A binder for this site on SecB, a preprotein translocase subunit from Brumimicrobium, faces a mixed chemical problem. An exposed strand edge offers backbone hydrogen bonds, while nonpolar side chains lie close to acidic ones that are costly to strip of water. Every complex described here is a computer model, and every binding outcome is a prediction drawn from such models.

Target: MKSKVDADKINLLFVKTLKSNIEVGSNFIKEEGQEYHLSLGQESGLNLDEKKIAFTLKVLIEFPNTNEDAKAQAEFVLQFLFEIENLDKLVTLDDEGAITVSGELSMTLAGISYSTARGIILNTTEQSTIRGILLPVISPAKLFTKGKIQL

Starting binder: DNIYLLLFRIVDGGVIEMSVRKIKDDILRAVVKYDGEGDSKEVIEVFEDALLKAYEVAKREGIKKIEFIFKIKNEKLKKKIEKIGEKVKKKL

Predicted starting complex, target first:
């Protein structure tokens, strides 16, 4: 019988910026409401004995242009270390060592990580030419499908 | 017991799951599952990306051997993915 996710047992221990890069072409001009492409990626690591999951979120923001000097992009890689006090009740380990994590837990951690990244990226980009990057609201499930989001 | 990488991807109506851990001395085990029946180009591309990420873990951790275990229902797909796995292992 699978246990439910209990928010009172989830602890976000720290957030680490592994990459924060903003590249702005010399002729790039930021316009109000300018469209950009958003690419999202994620991966996780788990330590069952310590009851920890490290969730790594990769965010690529691209402002395309036919002129290379008028392009801009930003790339962020953020790692979120979670402690889940009942992690052992939320994973399954088979005879061959395959681990399955509760879908509810995965969605919860993805949602927390993405929402936190929204704030971090907004703050980080405030001082740059691409000011105004606010990640859209999405279903956390979109982090687990491959694809771009055009905004 | 440390799991270096957990990946799952929703593709072509199914879920690809991979868990990567060290076993024994110098062997990285990647167990890769797919519960879908499709064998589209997109499915194969997602599998290839996952297997390359397992290679990147082995390289990062200094582990010299990878063992792939494939739990794939579609036997034709399974054989294609096994070939990709052998190519990935040779890069080490």
């Amino acid at each position: 019988m699978k246990s439910k996710v209990d928010a009172d047992k989830i602890n976000l221990l720290f957030v680490k910026t592994l990459k924060s890069n903003i590249e702005v072409g010399s002729n790039f001009i930021k316009e109000e409401g300018q469209e950009y492409h958003l690419s999202l990626g994620q991966e996780s690591g788990l330590n069952l004995d310590e009851k920890k999951i490290a969730f790594t979120l990769k965010v690529l923001i691209e402002f395309p242009n036919t002129n290379e000097d008028a392009k801009a992009q930003a790339e962020f890689v953020l790692q979120f270390l979670f402690e889940i006090e009942n992690l052992d009740k939320l994973v399954t380990l088979d005879d061959e060592g395959a681990i399955t994590v509760s879908g509810e837990l995965s969605m919860t951690l993805a949602g927390i990580s993405y929402s936190t990244a929204r704030g971090i990226i907004l703050n980080t980009t405030e001082q740059s030419t691409i000011r105004g990057i606010l990640l859209p609201v999405i279903s956390p499930a979109k982090l687990f499908t491959k694809g771009k989001i055009q905004l | 017991d440390n799991i270096y990488l957990l990946l799952f991807r929703i593709v072509d109506g199914g879920v690809i799951e991979m868990s990567v851990r060290k076993i024994k001395d110098d062997i990285l085990r990647a167990v890769v599952k797919y519960d879908g029946e499709g064998d589209s180009k997109e499915v194969i591309e997602v599998f290839e990306d996952a297997l390359l990420k397992a290679y990147e873990v082995a390289k990062r951790e200094g582990i010299k051997k990878i063992e792939f275990i494939f739990k794939i229902k579609n036997e034709k797909l399974k054989k294609k993915i096994e070939k990709i796995g052998e190519k990935v292992k040779k890069k080490l």

Each variant is compared with the baseline, the best design up to that point. All mutations are in the binder.

What happens on changing leucine 7 to phenylalanine, in the first strand?

Prediction: Binding is expected to stay about the same. Leucine rests against the target's Glu43, whereas the ring finds no lasting partner, suggesting that this contact contributes little. The baseline keeps leucine.

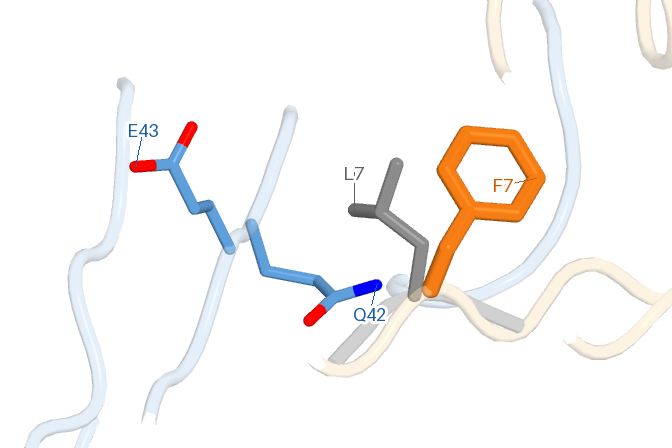
Leucine 7 to phenylalanine near target Gln42 and Glu43, with the old side chain gray, the new one orange and target residues blue. These views use one predicted model apiece and draw its polar contacts as dashes; the description keeps to bonds found in a majority of the models.

What about lysine 71 to tyrosine, in the fourth strand?

Prediction: This is expected to hurt. Lysine forms salt bridges with the target's Asp94 and Glu96, which a neutral tyrosine cannot do. The variant has no reliable modeled placement, so the lost charge is only a likely explanation. Lysine stays.

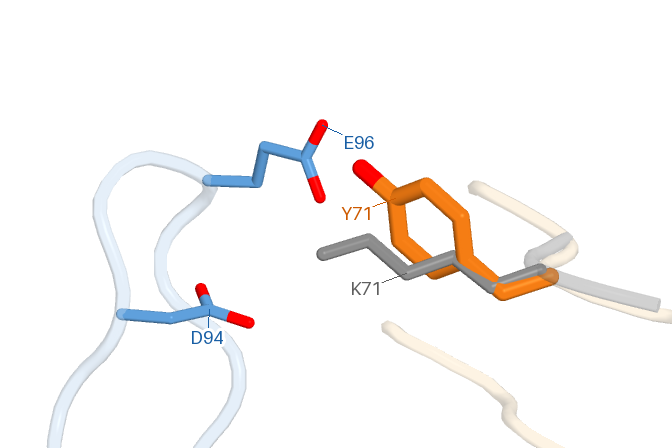
Lysine 71 to tyrosine, with target Asp94 and Glu96.

How does phenylalanine 8 to leucine, in the first strand, fare?

Prediction: It is predicted to strengthen binding. Phenylalanine touches the target's Ser106 and Phe144. Leucine keeps the Phe144 contact and makes a backbone hydrogen bond to target Gln42, while binder Asp1 pairs with the backbone of target Leu48. The smaller side chain may let the strand settle better. This becomes the baseline.

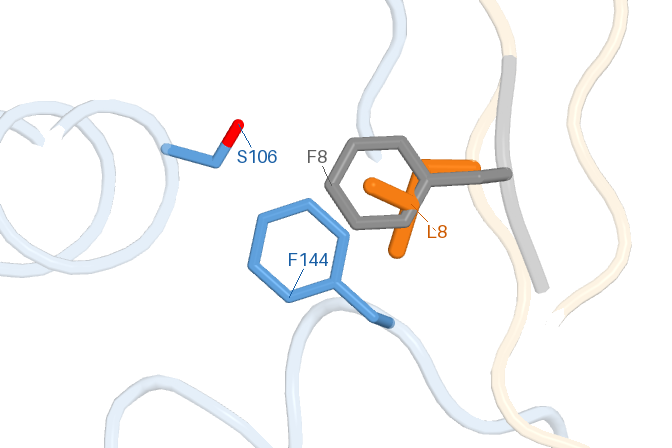
Phenylalanine 8 to leucine, with target Ser106 and Phe144.

What follows from isoleucine 10 to arginine together with arginine 29 to tryptophan?

Prediction: Predicted affinity decreases sharply. In the baseline, Ile10 lies against the target's Phe144 and Thr145 and pairs with the Phe144 backbone, while Arg29 hydrogen-bonds to the backbone of target Glu96. Putting charge on a nonpolar patch or losing that bond could be responsible, but the variant cannot be placed reliably and the mutations are not tested apart. Neither is kept.

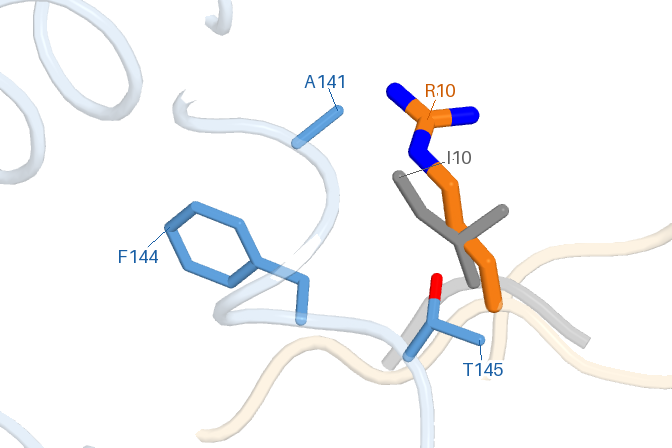
Isoleucine 10 to arginine, with target Ala141, Phe144 and Thr145.

What does lysine 71 to tyrosine do now that the baseline carries Leu8?

Prediction: It is again predicted to weaken binding. Tyrosine touches and hydrogen-bonds to the target's Glu96, but the salt bridges to Asp94 and Glu96 are gone, as is the bond from binder Ser19 to the backbone of target Ile99. A neutral donor seems a poor substitute for positive charge here, and lysine remains.

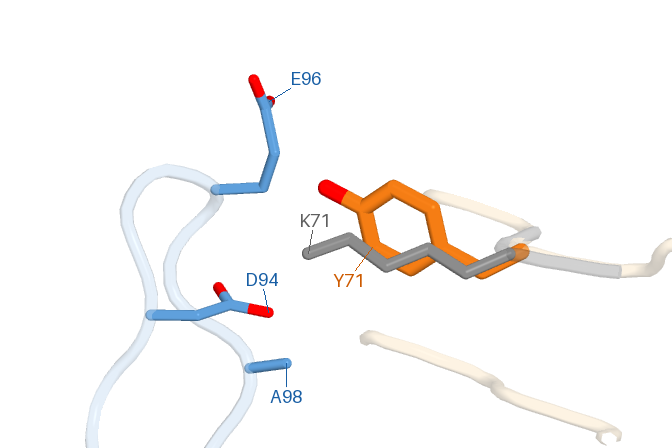
Lysine 71 to tyrosine, with target Asp94, Glu96 and Ala98.

What is the effect of isoleucine 3 to valine, in the N-terminal loop?

Prediction: Predicted affinity is essentially unchanged. Both residues pair with the backbone of the target's Leu46 and lie against Leu46 and Ile99, so the extra carbon appears dispensable. The baseline retains isoleucine.

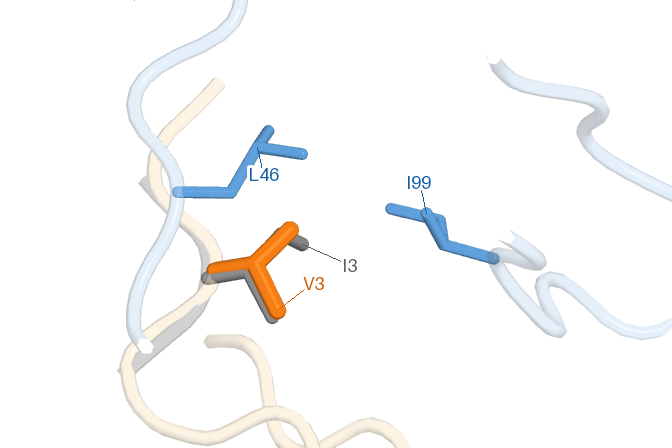
Isoleucine 3 to valine, with target Leu46 and Ile99.

What comes of leucine 6 to proline, in the first strand?

Prediction: The mutation is predicted to diminish binding. Leucine pairs with the backbone of the target's Ser44 and nestles against Ser44, Leu46 and Ile99. Proline only grazes Glu43 and Ser44, and the binder's neighboring Leu5 and Leu7 leave Glu43. Proline has no amide hydrogen and fits strands poorly, which probably disrupts the pairing. Leucine stays.

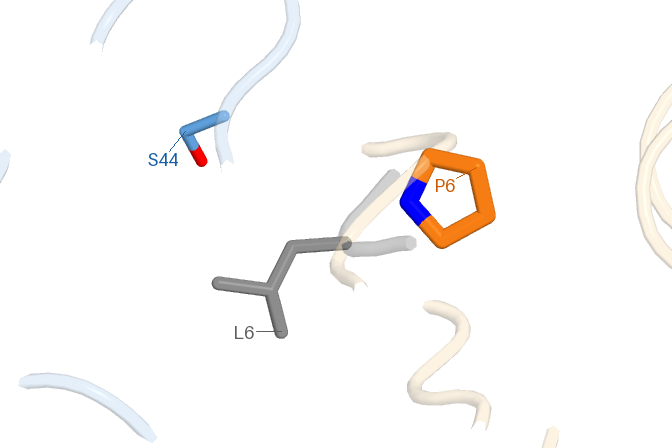
Leucine 6 to proline near target Ser44, with the old binder overlaid on the new pose.

What about lysine 53 to tyrosine, in the first helix?

Prediction: Predicted affinity increases. Lysine hardly reaches the target's Glu43, whereas tyrosine lies against it and forms a hydrogen bond, a plausible source of the gain. Meanwhile, binder Asp1 loses its backbone bonds to target Leu48 and Asp49 and sits near the like charge of Asp49. Tyr53 joins the baseline.

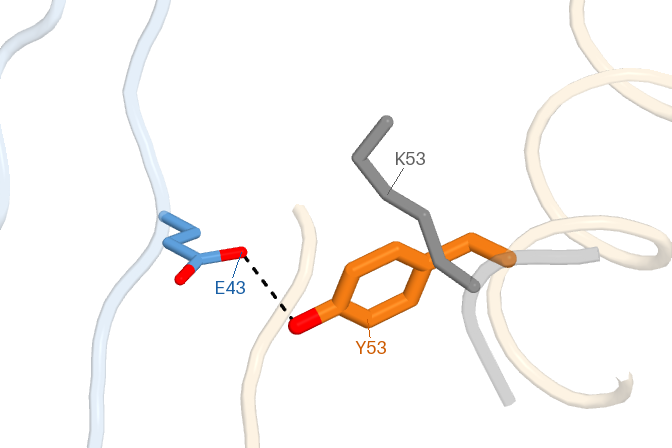
Lysine 53 to tyrosine, with target Glu43.

How do aspartate 1 to serine and leucine 5 to tyrosine fare together?

Prediction: The pair is expected to help. Serine has no steady partner but removes the negative charge beside the target's Asp49. Tyrosine, like leucine, only brushes target Ser44 and Gly45. Elsewhere, binder Lys33 and Arg60 gain salt bridges to target Asp94 and Glu43, respectively. Relief of repulsion may contribute, though neither mutation can be credited alone. Both carry forward.

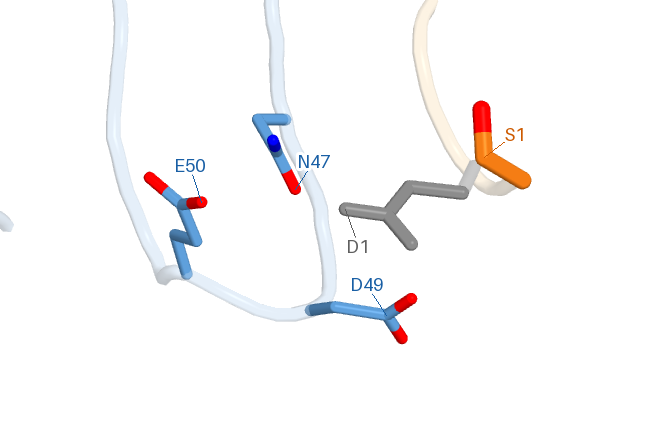
Aspartate 1 to serine, with target Asn47, Asp49 and Glu50.

What happens with isoleucine 3 to tryptophan?

Prediction: This is predicted to boost binding. In the current baseline, isoleucine rests only on the target's Asn47. Tryptophan spreads across Gly45, Leu46, Asn47, Lys52 and Ala54, where the small glycine and alanine presumably leave room for a broad ring. That seems to outweigh binder Asn2 losing its hold on target Leu48 and Asp49. Trp3 enters the baseline.

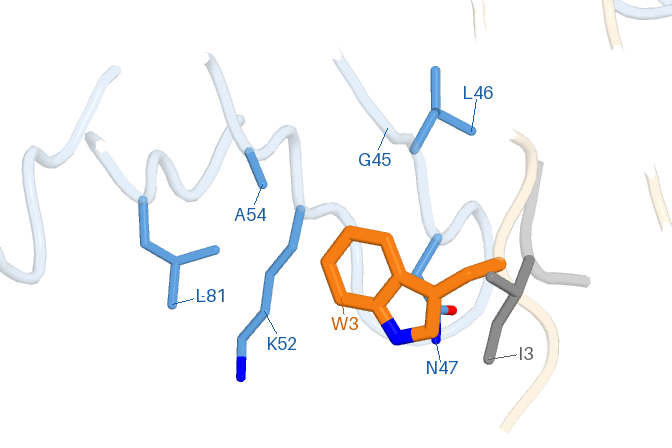
Isoleucine 3 to tryptophan, with target Gly45, Leu46, Asn47, Lys52, Ala54 and Leu81.

What does serine 1 to asparagine do at the tip of the chain?

Prediction: It is expected to make little difference. Serine merely skims the target's Asn47 and Glu50, and asparagine has no persistent contact, consistent with a loose terminus. A salt bridge between binder Glu45 and target Lys146 disappears without evident cost. Serine is retained.

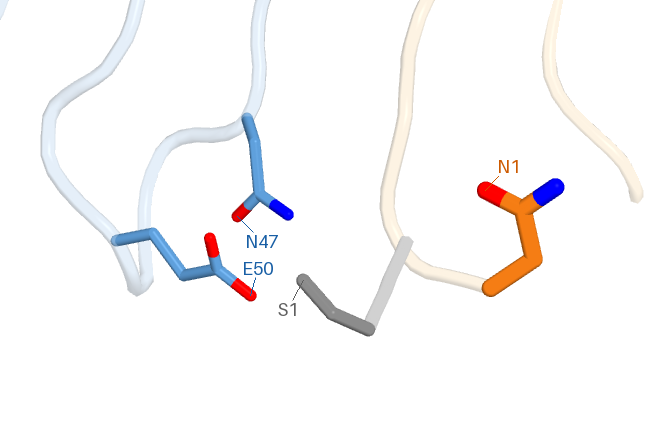
Serine 1 to asparagine, with target Asn47 and Glu50.

What results from tryptophan 3 to tyrosine plus serine 19 to valine?

Prediction: The combination is predicted to weaken binding greatly. Tyrosine keeps the target's Gly45 and Leu46 but no longer covers Asn47, Lys52 or Ala54. Valine, in the second strand, touches target Ile99 but lacks the hydroxyl with which serine bonds to that residue's backbone. Either loss could matter, and both mutations are dropped.

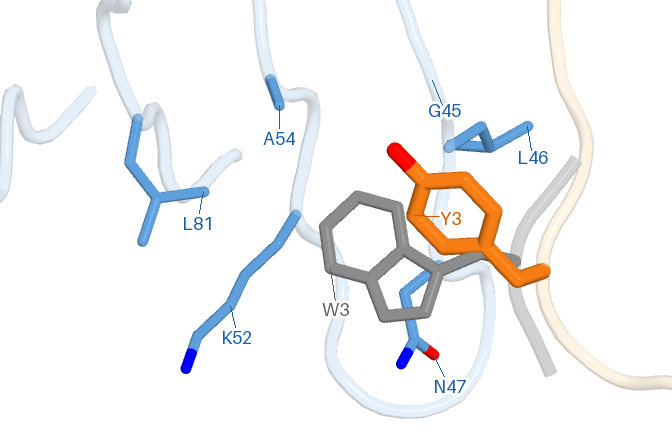
Tryptophan 3 to tyrosine, with target Gly45, Leu46, Asn47, Lys52, Ala54 and Leu81.

What about lysine 22 to arginine along with tyrosine 53 to glutamate?

Prediction: Predicted affinity rises. Neither residue at position 22 engages the target steadily, and glutamate gives up tyrosine's contact with target Glu43, only grazing Gly147. These contacts do not explain the gain, which may be indirect. Binder Leu6 settles onto target Ser44 and Ile99, and binder Glu17 bonds to target Thr100, although Ser19 and Arg29 lose their bonds to the target backbone. Both mutations are adopted.

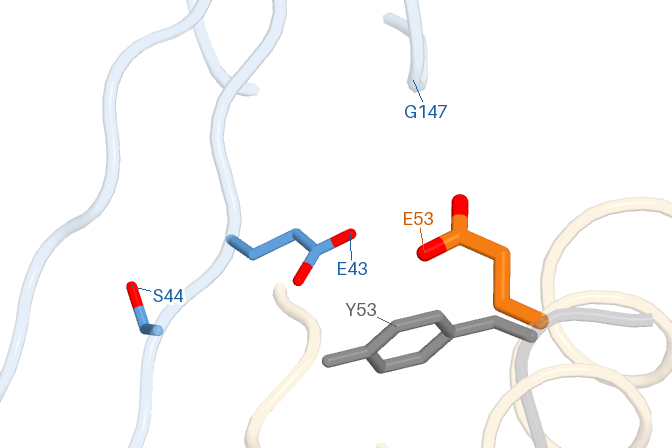
Tyrosine 53 to glutamate, with target Glu43, Ser44 and Gly147.

How do glutamate 17 to glutamine and isoleucine 69 to phenylalanine turn out?

Prediction: Together they are expected to hurt. Glutamine, in the second strand, still touches the target's Thr100 but loses the hydrogen bond, perhaps because an amide is a weaker acceptor than a carboxylate. Phenylalanine, in the fourth strand, leans on target Glu96, which isoleucine scarcely reaches. Binder Leu6 and Ser19 also stop packing against target Ile99. The cause cannot be assigned to one mutation, and the baseline stands.

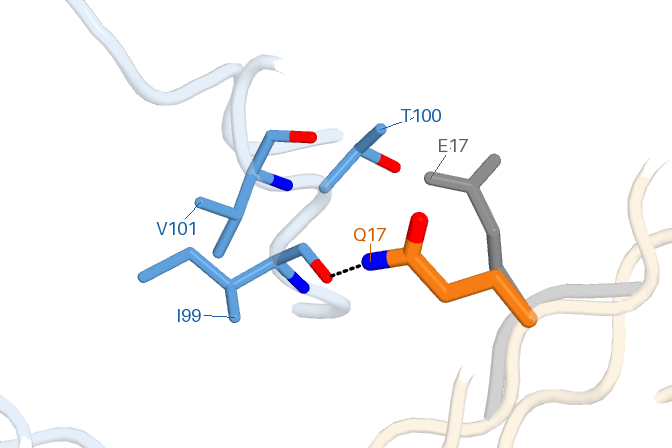
Glutamate 17 to glutamine, with target Ile99, Thr100 and Val101.

What is the effect of arginine 29 to lysine, in the third strand?

Prediction: Binding is predicted to hold about steady. Arginine now has only a glancing contact with the target's Glu96, while lysine hydrogen-bonds to its backbone. The bond may be too exposed to water to add much. Arginine stays.

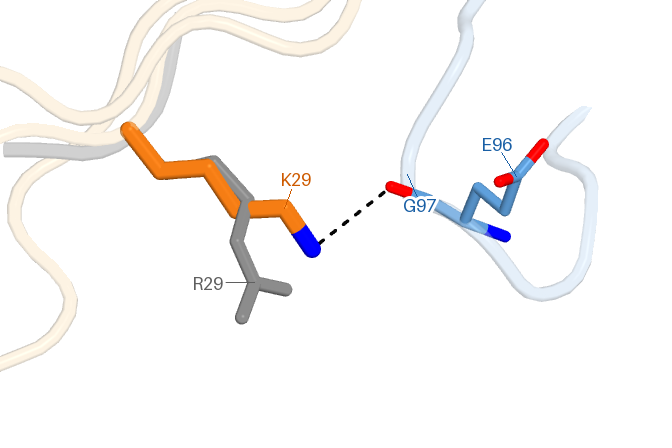
Arginine 29 to lysine, with target Glu96 and Gly97.

What follows from arginine 9 to glutamate with lysine 33 to arginine?

Prediction: The pair is predicted to diminish binding. Arg9 lies along the target's Lys146, which glutamate only brushes despite its opposite charge. Arg33 gains a salt bridge to target Asp94 and a hydrogen bond to Thr100, which lysine barely reaches. However, binder Glu17 loses its own Thr100 bond, and Leu6 and Ile10 slip from target Ser44 and Ala141, respectively. These losses may outweigh the gains, and neither mutation is kept.

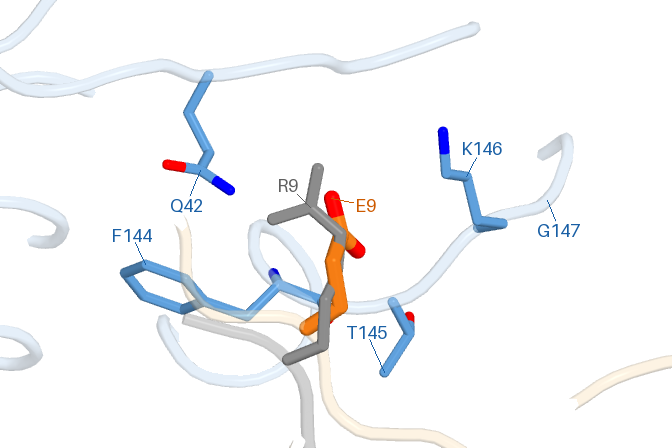
Arginine 9 to glutamate, with target Gln42, Phe144, Thr145, Lys146 and Gly147.

The best design overall carries Ser1, Trp3, Tyr5, Leu8, Arg22 and Glu53. It has a confidently modeled interface and is predicted to bind far more strongly than the starting binder.

Final binder: SNWYYLLLRIVDGGVIEMSVRRIKDDILRAVVKYDGEGDSKEVIEVFEDALLEAYEVAKREGIKKIEFIFKIKNEKLKKKIEKIGEKVKKKL

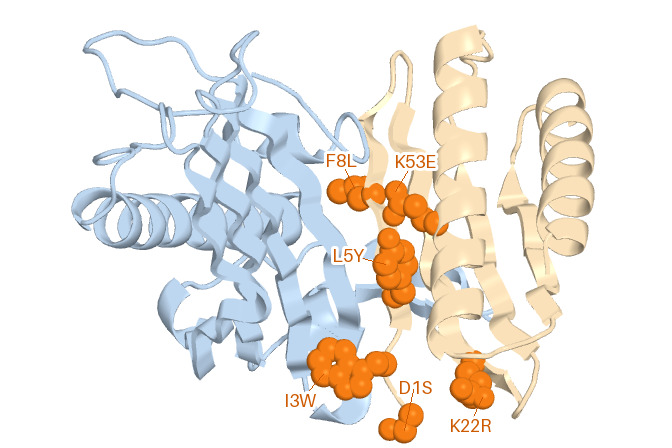
The whole final complex, with the target pale blue, the binder pale orange and side chains that differ from the start as orange spheres.

The predictions favor a binder whose first strand pairs with the target backbone, through Tyr4 to Leu46, Leu6 to Ser44 and Ile10 to Phe144. They favor a broad tryptophan at position 3 over the target's Gly45 and Ala54, and aliphatic side chains along the strand, with Leu6 against target Leu46 and Ile99 and with Leu8 and Ile10 against target Phe144.

Around this core, the clearest preference is for positive charge at binder position 71, facing target Asp94 and Glu96. The final model also pairs binder Arg60 with target Glu43 and has hydrogen bonds from binder Glu17 to target Thr100 and from binder Ser19 to the backbone of target Gly97, though none of these is tested alone.

The predictions argue against proline in the pairing strand and against trading Lys71 for a neutral ring. More tentatively, since the evidence comes from paired mutations, they disfavor an acidic residue beside target Asp49, charge at binder position 10 and a smaller ring at position 3.